Interviewer: The target is a ribosomal protein/NADH dehydrogenase domain-containing protein from Mucoraceae: MSAFKSQLKGLKELRLQFCQTSPSSSGLRDFVAKNYVDIKKVNPELPILVREASGVEARAFARFDKGIERKVSLNNASAQDIENALAQLVKSA

The starting nanobody, numbered sequentially along its chain, is: EVQLVESGGGLVQPGGSLTLSCAASGFDFIIDAMAWYRQAPGKKRELVAGITFVGNSNYADSVKGRFTISRDNAKNSVYLQMNSLRAEDTAVYYCAATDDLDAEDEDEYEYWGQGTLVTVSS

The predicted pose of the binder on its target:
């Protein structure tokens, strides 16, 4: 249920990029709309950068200690697939 | 030591089916995309099918409708279900993986297996 939301303690920053209108970003837009408040509630000091720009692909970036960054494409993914992918992204370092 | 190990190749009659598997090990990062390539004798290696971490797949025109790619992220494994096999599908099939699929050229896969032979013959 909310194991993903509690697994962010090693994470320095999460960036979520997507196009505000494209169908390929719709899953990430929906995920953010549904989950952002709950994620911030559990992780009040974590910077979560939501960047909307015309024409960009849906992507997530995670920054960790020691300058480690990881990324994953989220184009054309359902909201559930995005939750699963983000859970693995934040565990990747 | 990152390794990709293919299995499931063999001899099959035309019209038959075969499932290829590829297991990735030694990775401590997200494998953003995995793919199957194939190379017939005397030919260039060509993309057969690719799949992203979130499950989006693409196929070469020559296999569309006959082959299905899937992946299991928990096992870092990718599969190729091959149906309605033809003699022209005879090739060594290679598993490939990348941690950063942001290039426009699919030839930029960084990790490769040693291949598994599929022979379609009477």
């Amino acid at each position: 249920m909310s194991a993903f939301k509690s697994q962010l303690k090693g994470l320095k920053e999460l960036r979520l990029q997507f196009c505000q209108t494209s169908p390929s970003s719709s899953g990430l837009r929906d995920f953010v709309a549904k989950n952002y408040v709950d994620i911030k509630k559990v992780n009040p000091e974590l910077p979560i950068l939501v960047r909307e720009a015309s024409g960009v692909e849906a992507r997530a970036f995670a920054r960790f200690d020691k300058g480690i960054e990881r990324k994953v494409s989220l184009n054309n993914a359902s909201a559930q697939d995005i939750e699963n992918a983000l859970a693995q992204l934040v565990k990747s370092a | 030591e990152v390794q990709l190990v293919e299995s499931g190749g063999g001899l099959v009659q035309p019209g038959g089916s075969l499932t290829l598997s590829c297991a990735a090990s030694g990775f401590d990062f997200i494998i953003d995309a995995m793919a199957w390539y194939r190379q017939a004798p005397g030919k260039k290696r060509e993309l057969v099918a690719g799949i992203t971490f979130v499950g989006n797949s693409n196929y070469a025109d020559s296999v569309k409708g006959r082959f299905t790619i899937s992946r299991d992220n928990a096992k870092n494994s990718v599969y190729l279900q091959m149906n309605s096999l033809r003699a022209e599908d005879t090739a060594v099939y290679y598993c490939a993986a990348t941690d950063d699929l942001d290039a426009e050229d699919e030839d930029e896969y960084e990790y490769w297996g040693q291949g598994t032979l599929v022979t379609v013959s009477s």

Designer: All structures and outcomes here are a model's predictions, plausible but untested by experiment.

Interviewer: What happens with the binder mutations I30P in CDR1 and V54L in CDR2?

Designer: The pair is predicted to be harmful, so the starting design remains our reference. There, binder Ile30 rests against target Leu89 and Ser92, and binder Val54 against target Ala77. The variant has no reliable bound structure. Proline may distort the loop, or leucine may crowd its site, but the effects cannot be separated.

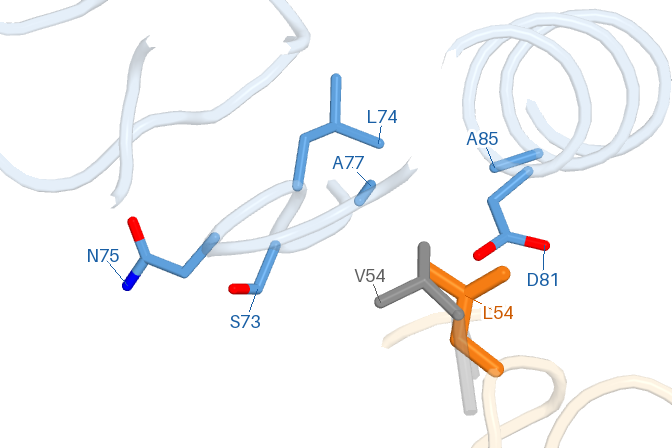
V54L near target Ser73, Leu74, Asn75, Ala77, Asp81 and Ala85, with the old side chain gray, the new one orange and target residues blue. Only one of the repeated predictions is pictured each time, with dashes for its possible hydrogen bonds; the text follows the consensus of the predictions, so the two can differ.

Interviewer: What about V54T alone?

Designer: This variant is predicted to bind more weakly, and its placement on the target is uncertain. Threonine keeps valine's branched shape but replaces a methyl with a hydroxyl, which suggests that the spot beside target Ala77 prefers a nonpolar partner.

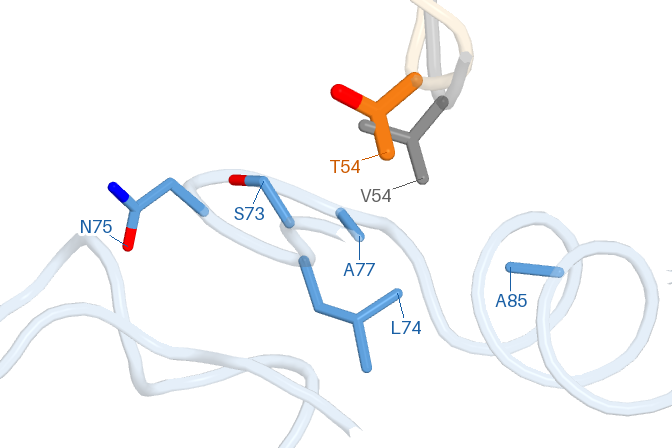
V54T beside target Leu74, Asn75 and Ala77.

Interviewer: How do D28E in CDR1 and F53L in CDR2 fare?

Designer: Together they are predicted to be harmful. In the reference, binder Asp28 only grazes target Arg70 and Ser92, whereas binder Phe53 lies against target Val72, on a strand, and Ala85 and Gln88, on a helix. Losing the ring that spans them is a plausible cause, though the variant gives no dependable structure to check.

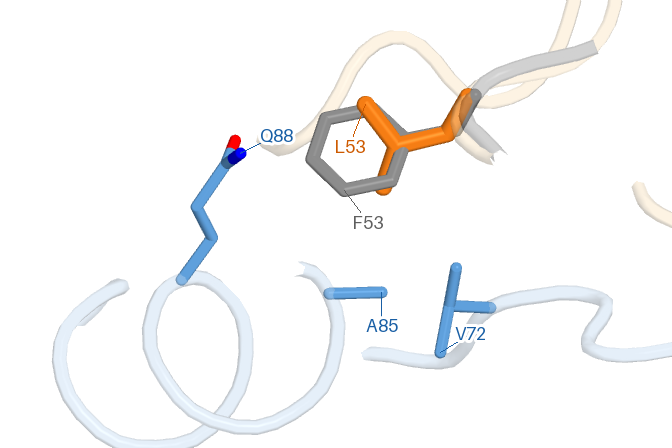
F53L with target Val72, Ala85 and Gln88.

Interviewer: And D28W with I30D?

Designer: Weaker binding is predicted, with no clear bound arrangement. Aspartate at binder position 30 would put a charge where isoleucine meets the hydrophobic target Leu89, while tryptophan adds bulk near target Arg70. Either could be responsible.

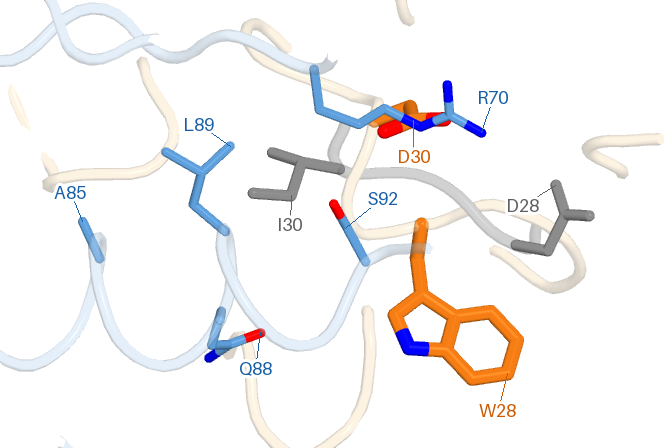
I30D and D28W laid onto the reference pose, near target Arg70, Gln88, Leu89 and Ser92.

Interviewer: What do D28N and D32P do in that same loop?

Designer: They are predicted to be harmful. Both binder aspartates make only glancing contact in the reference, Asp32 with target Val72 and Ser73, and the variant cannot be placed confidently. The contacts therefore explain little, although proline might restrict the loop's shape.

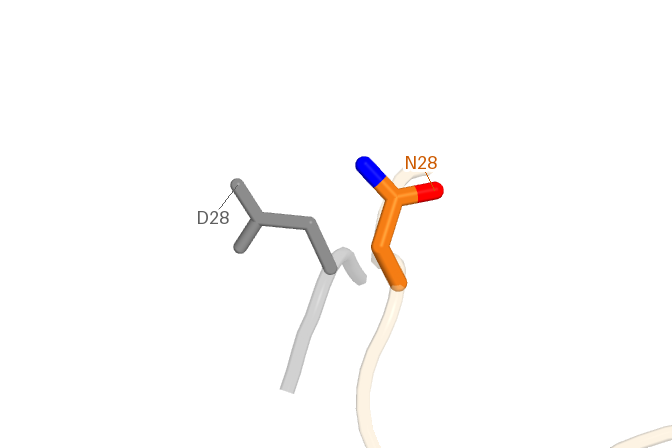
D28N laid onto the reference pose, with no target residue close enough to draw.

Interviewer: What about F53M by itself?

Designer: It is predicted to bind more weakly and yields no trustworthy complex. Methionine is hydrophobic but flexible, and lacks phenylalanine's flat face. I infer that hydrophobicity alone is not enough for the surface formed by target Val72, Ala85 and Gln88.

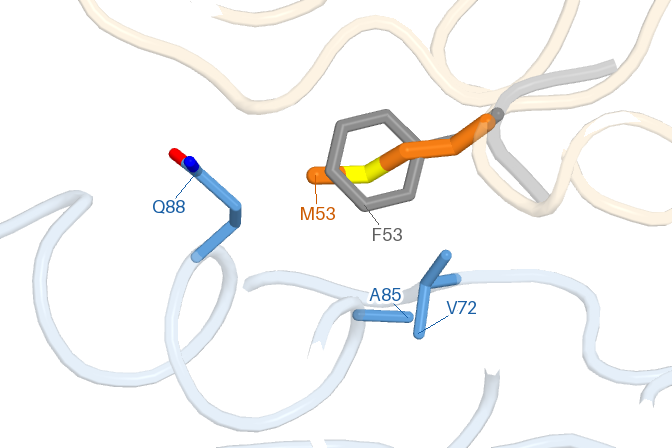
F53M beside target Val72, Ala85 and Gln88.

Interviewer: How does F53Y with S57T, both in CDR2, compare?

Designer: This variant is predicted to bind more tightly and becomes the reference. Binder Tyr53 keeps an aromatic ring against target Val72 and Ala85, though the packing with Gln88 drops away, as does that of binder Asn56 with target Asn76. Neither serine nor threonine at binder position 57 steadily touches the target. These changes do not explain the gain, and neither mutation can take sole credit.

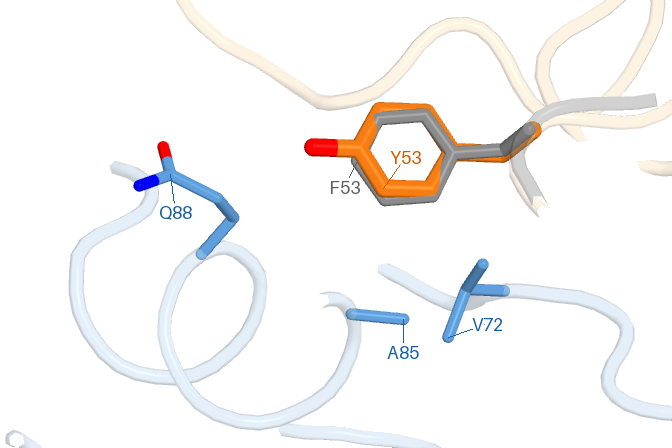
F53Y with target Val72, Ala85 and Gln88.

Interviewer: On that background, what does V54I do?

Designer: It is predicted to be harmful. Binder Val54 now sits against target Leu74 and Ala77. Isoleucine keeps both partners, but binder Ile30 loses its contact with target Val72. The extra carbon may nudge the binder out of position, which would also fit the earlier leucine variant.

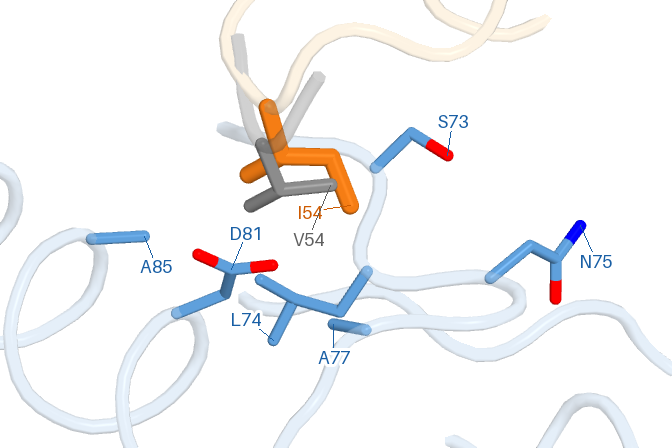
V54I near target Leu74, Ala77, Asp81 and Ala85.

Interviewer: What happens with D100G in CDR3?

Designer: It is predicted to be very helpful and is carried into the reference. Binder Asp100 packs against target Lys71 and forms a salt bridge with it, whereas glycine hardly reaches it. Binder Asp102 gains a hydrogen bond to target Ser73, while binder Phe29 and Asp32 lose their packing with target Arg70 and Val72, respectively. Glycine may let CDR3 settle more comfortably, and a salt bridge does not always repay the cost of stripping water from its charges.

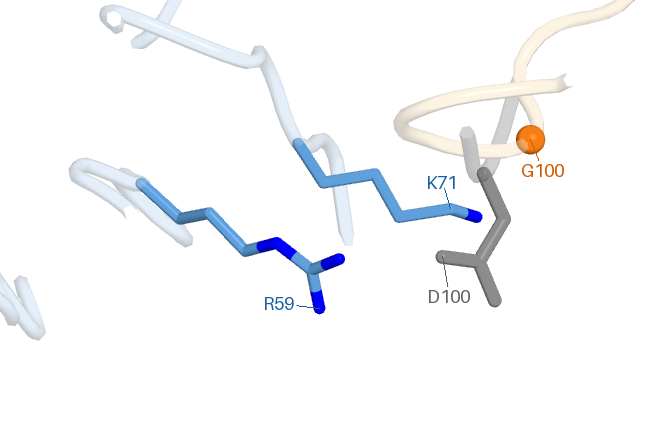
D100G with target Arg59 and Lys71.

Interviewer: And I30V in CDR1 with N56H in CDR2?

Designer: Much weaker binding is predicted. Binder Ile30 nestles against target Val72, Gln88 and Leu89, but the shorter valine only skims the surface. Binder Asn56 hydrogen-bonds to the backbone of target Asn75, and histidine trades that for packing against Asn76. New contacts from binder Phe29 to target Arg70 and binder Asp102 to target Asn75 do not compensate. Both mutations may contribute.

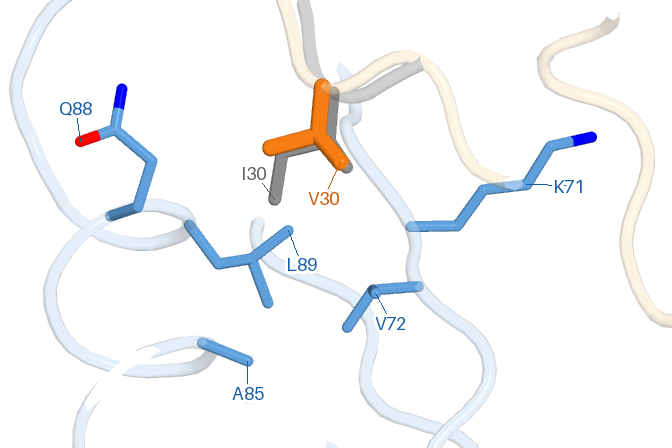
I30V among target Lys71, Val72, Gln88 and Leu89.

Interviewer: What does N56E do alone?

Designer: It is predicted to be harmful. Glutamate lies against target Asn75 and Asn76 and hydrogen-bonds to Asn76, but the bond to the Asn75 backbone disappears, as does the one from binder Asp102 to target Ser73. Asparagine's amide can donate a hydrogen bond, which a charged glutamate side chain cannot, and that may be what this target loop needs.

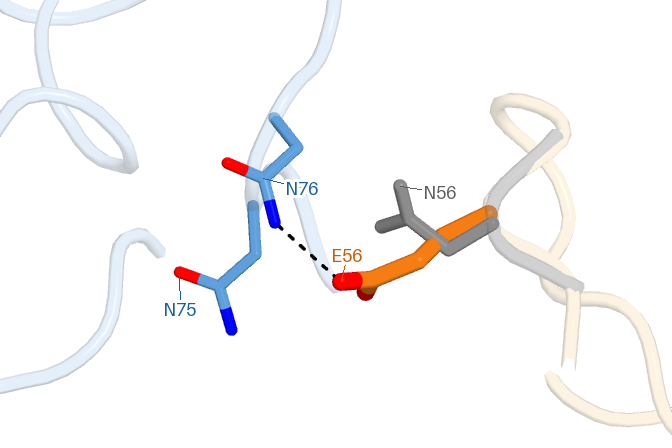
N56E beside target Asn75 and Asn76.

Interviewer: How does Y53V fare?

Designer: The variant is predicted to bind far more weakly. Binder Tyr53 covers target Val72 and Ala85, whereas valine merely brushes Val72, Ser73 and Gln88. A backbone hydrogen bond between binder Asp28 and target Arg70 also goes, although contacts appear with target Asn75 and Asn76. Alongside the leucine and methionine variants, this points to a need for an aromatic ring.

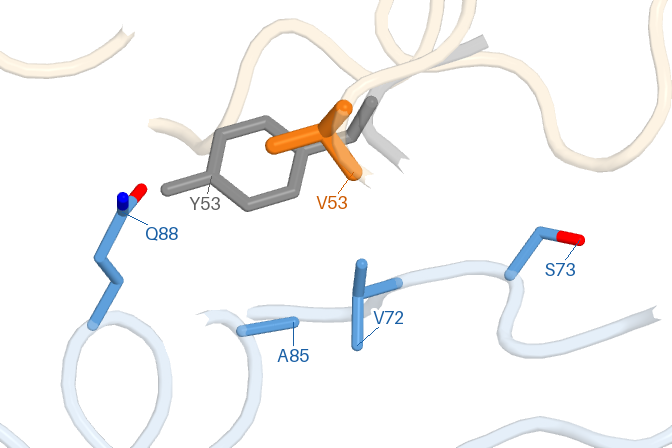
Y53V with target Val72, Ser73, Ala85 and Gln88.

Interviewer: What about L101I and D105E in CDR3?

Designer: The combination is predicted to be harmful. Binder Leu101 lies across the target's strands, touching Arg59, Phe61, Lys71, Val72 and Ser73, and isoleucine keeps those partners. Binder position 105 has no stable contact either way. Binder Asp102 loses its bond to target Ser73, while binder Phe29 and Asp32 regain packing. Isoleucine's branching nearer the backbone may fit less well, but the contacts leave the cause open.

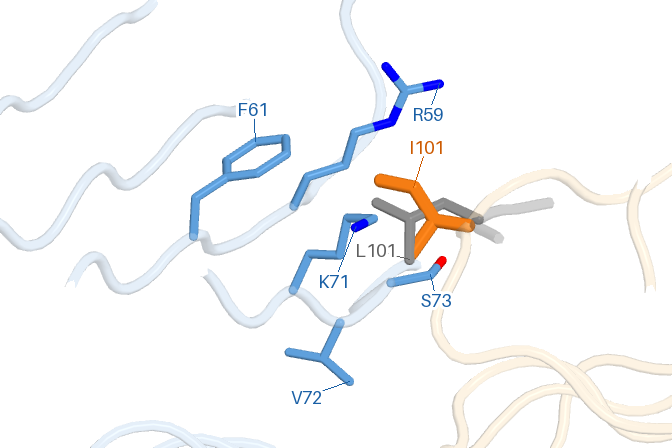
L101I against target Arg59, Phe61, Lys71, Val72 and Ser73.

Interviewer: What is the effect of D32R in CDR1?

Designer: It is predicted to be very harmful. In the current reference, binder Asp32 touches target Ser73 and hydrogen-bonds to its backbone. With arginine, no convincing complex emerges. A short carboxylate can accept a bond from a backbone amide, and a long, positive side chain probably can neither replace it nor fit the space.

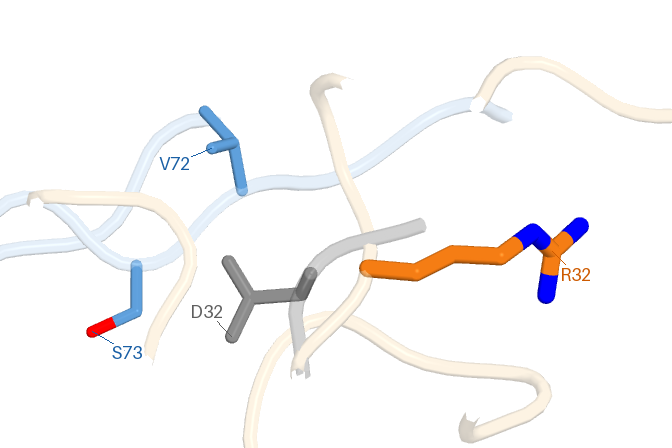
D32R laid onto the reference pose, beside target Val72 and Ser73.

Interviewer: And F29Y with A33I, also in CDR1?

Designer: Tighter binding is predicted, and both mutations join the reference. Binder Tyr29 rests against target Arg70, which phenylalanine only grazes, while binder position 33 still makes no lasting contact. Binder Asp32 regains packing with target Val72, and binder Asn56 adds a hydrogen bond to target Asn76. The bonds from binder Asp28 to target Arg70 and binder Asp102 to target Ser73 are lost, so neither seems essential. Tyrosine may suit arginine's flat end, or Ile33 may brace the loop, but no variant separates them.

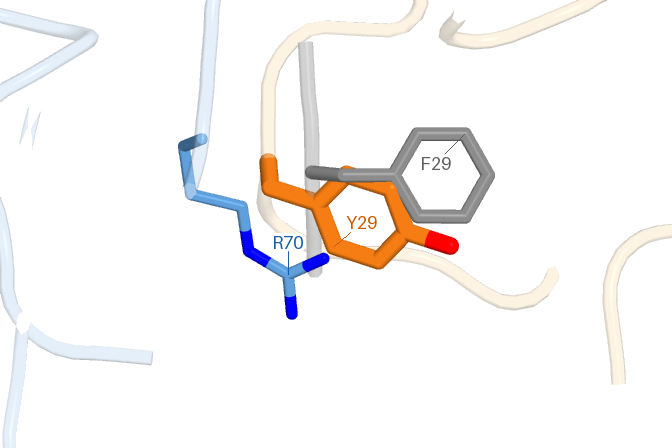
F29Y beside target Arg70.

Interviewer: What does E108D in CDR3 do?

Designer: It is predicted to be harmless, with no real gain, so the reference keeps Glu108. Neither side chain consistently contacts the target, and the charge is unchanged, which probably explains why the shortening matters so little.

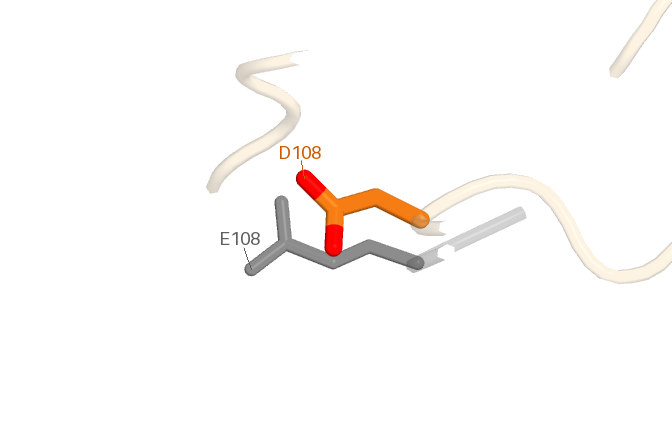
E108D, with no target residue near enough to draw.

Interviewer: How about N56Y?

Designer: This variant is predicted to bind much more weakly. Binder Asn56 hydrogen-bonds to target Asn76 and the backbone of Asn75, whereas tyrosine simply leans on Asn76. Histidine, glutamate and tyrosine all lose that backbone bond, suggesting that other contact with this loop is a poor substitute.

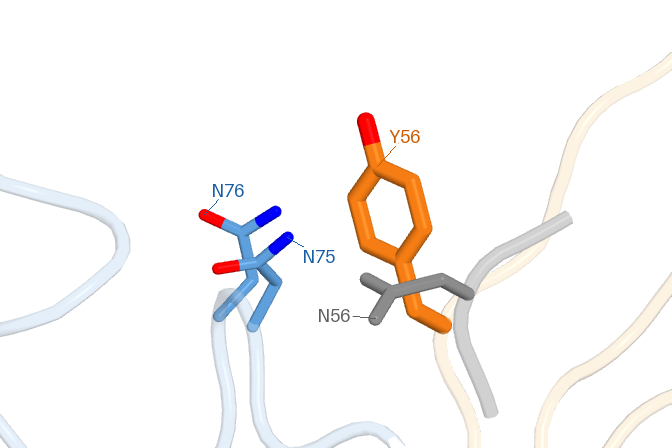
N56Y with target Asn75 and Asn76.

Interviewer: Which design is best overall?

Designer: The one carrying F29Y, A33I, F53Y, S57T and D100G. It has a confidently modelled interface and is predicted to bind much more tightly than the start: EVQLVESGGGLVQPGGSLTLSCAASGFDYIIDIMAWYRQAPGKKRELVAGITYVGNTNYADSVKGRFTISRDNAKNSVYLQMNSLRAEDTAVYYCAATDGLDAEDEDEYEYWGQGTLVTVSS

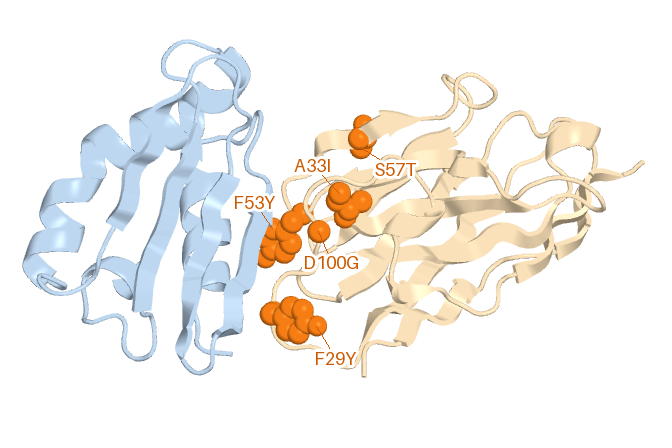
The whole final complex, with the target pale blue, the binder pale orange and side chains that differ from the start as orange spheres.

Interviewer: So what does this target want from a binder?

Designer: The predictions favor closely fitted hydrophobic packing around target Val72 and the neighboring helix. On the binder, that means an aromatic ring at position 53 against target Val72 and Ala85, isoleucine at 30 reaching target Gln88 and Leu89, and a compact, nonpolar valine at 54 beside target Leu74 and Ala77. Binder Leu101 covers the strands around target Phe61, and binder Tyr29 meets target Arg70. The preferences at 29, 30 and 101 are less certain because they come from paired mutations.

They also favor short polar side chains that bond to the target's backbone: binder Asp32 to target Ser73, and binder Asn56 to target Asn75. Binder Asp102 forms a salt bridge with target Arg59, though it sits near the like charge of target Glu57. At binder position 100, glycine is favored over aspartate despite the lost salt bridge.

The binder changes they disfavor are removing the ring at 53, adding bulk or polarity at 54, putting arginine at 32, and replacing Asn56 with a larger side chain that gives up the backbone bond.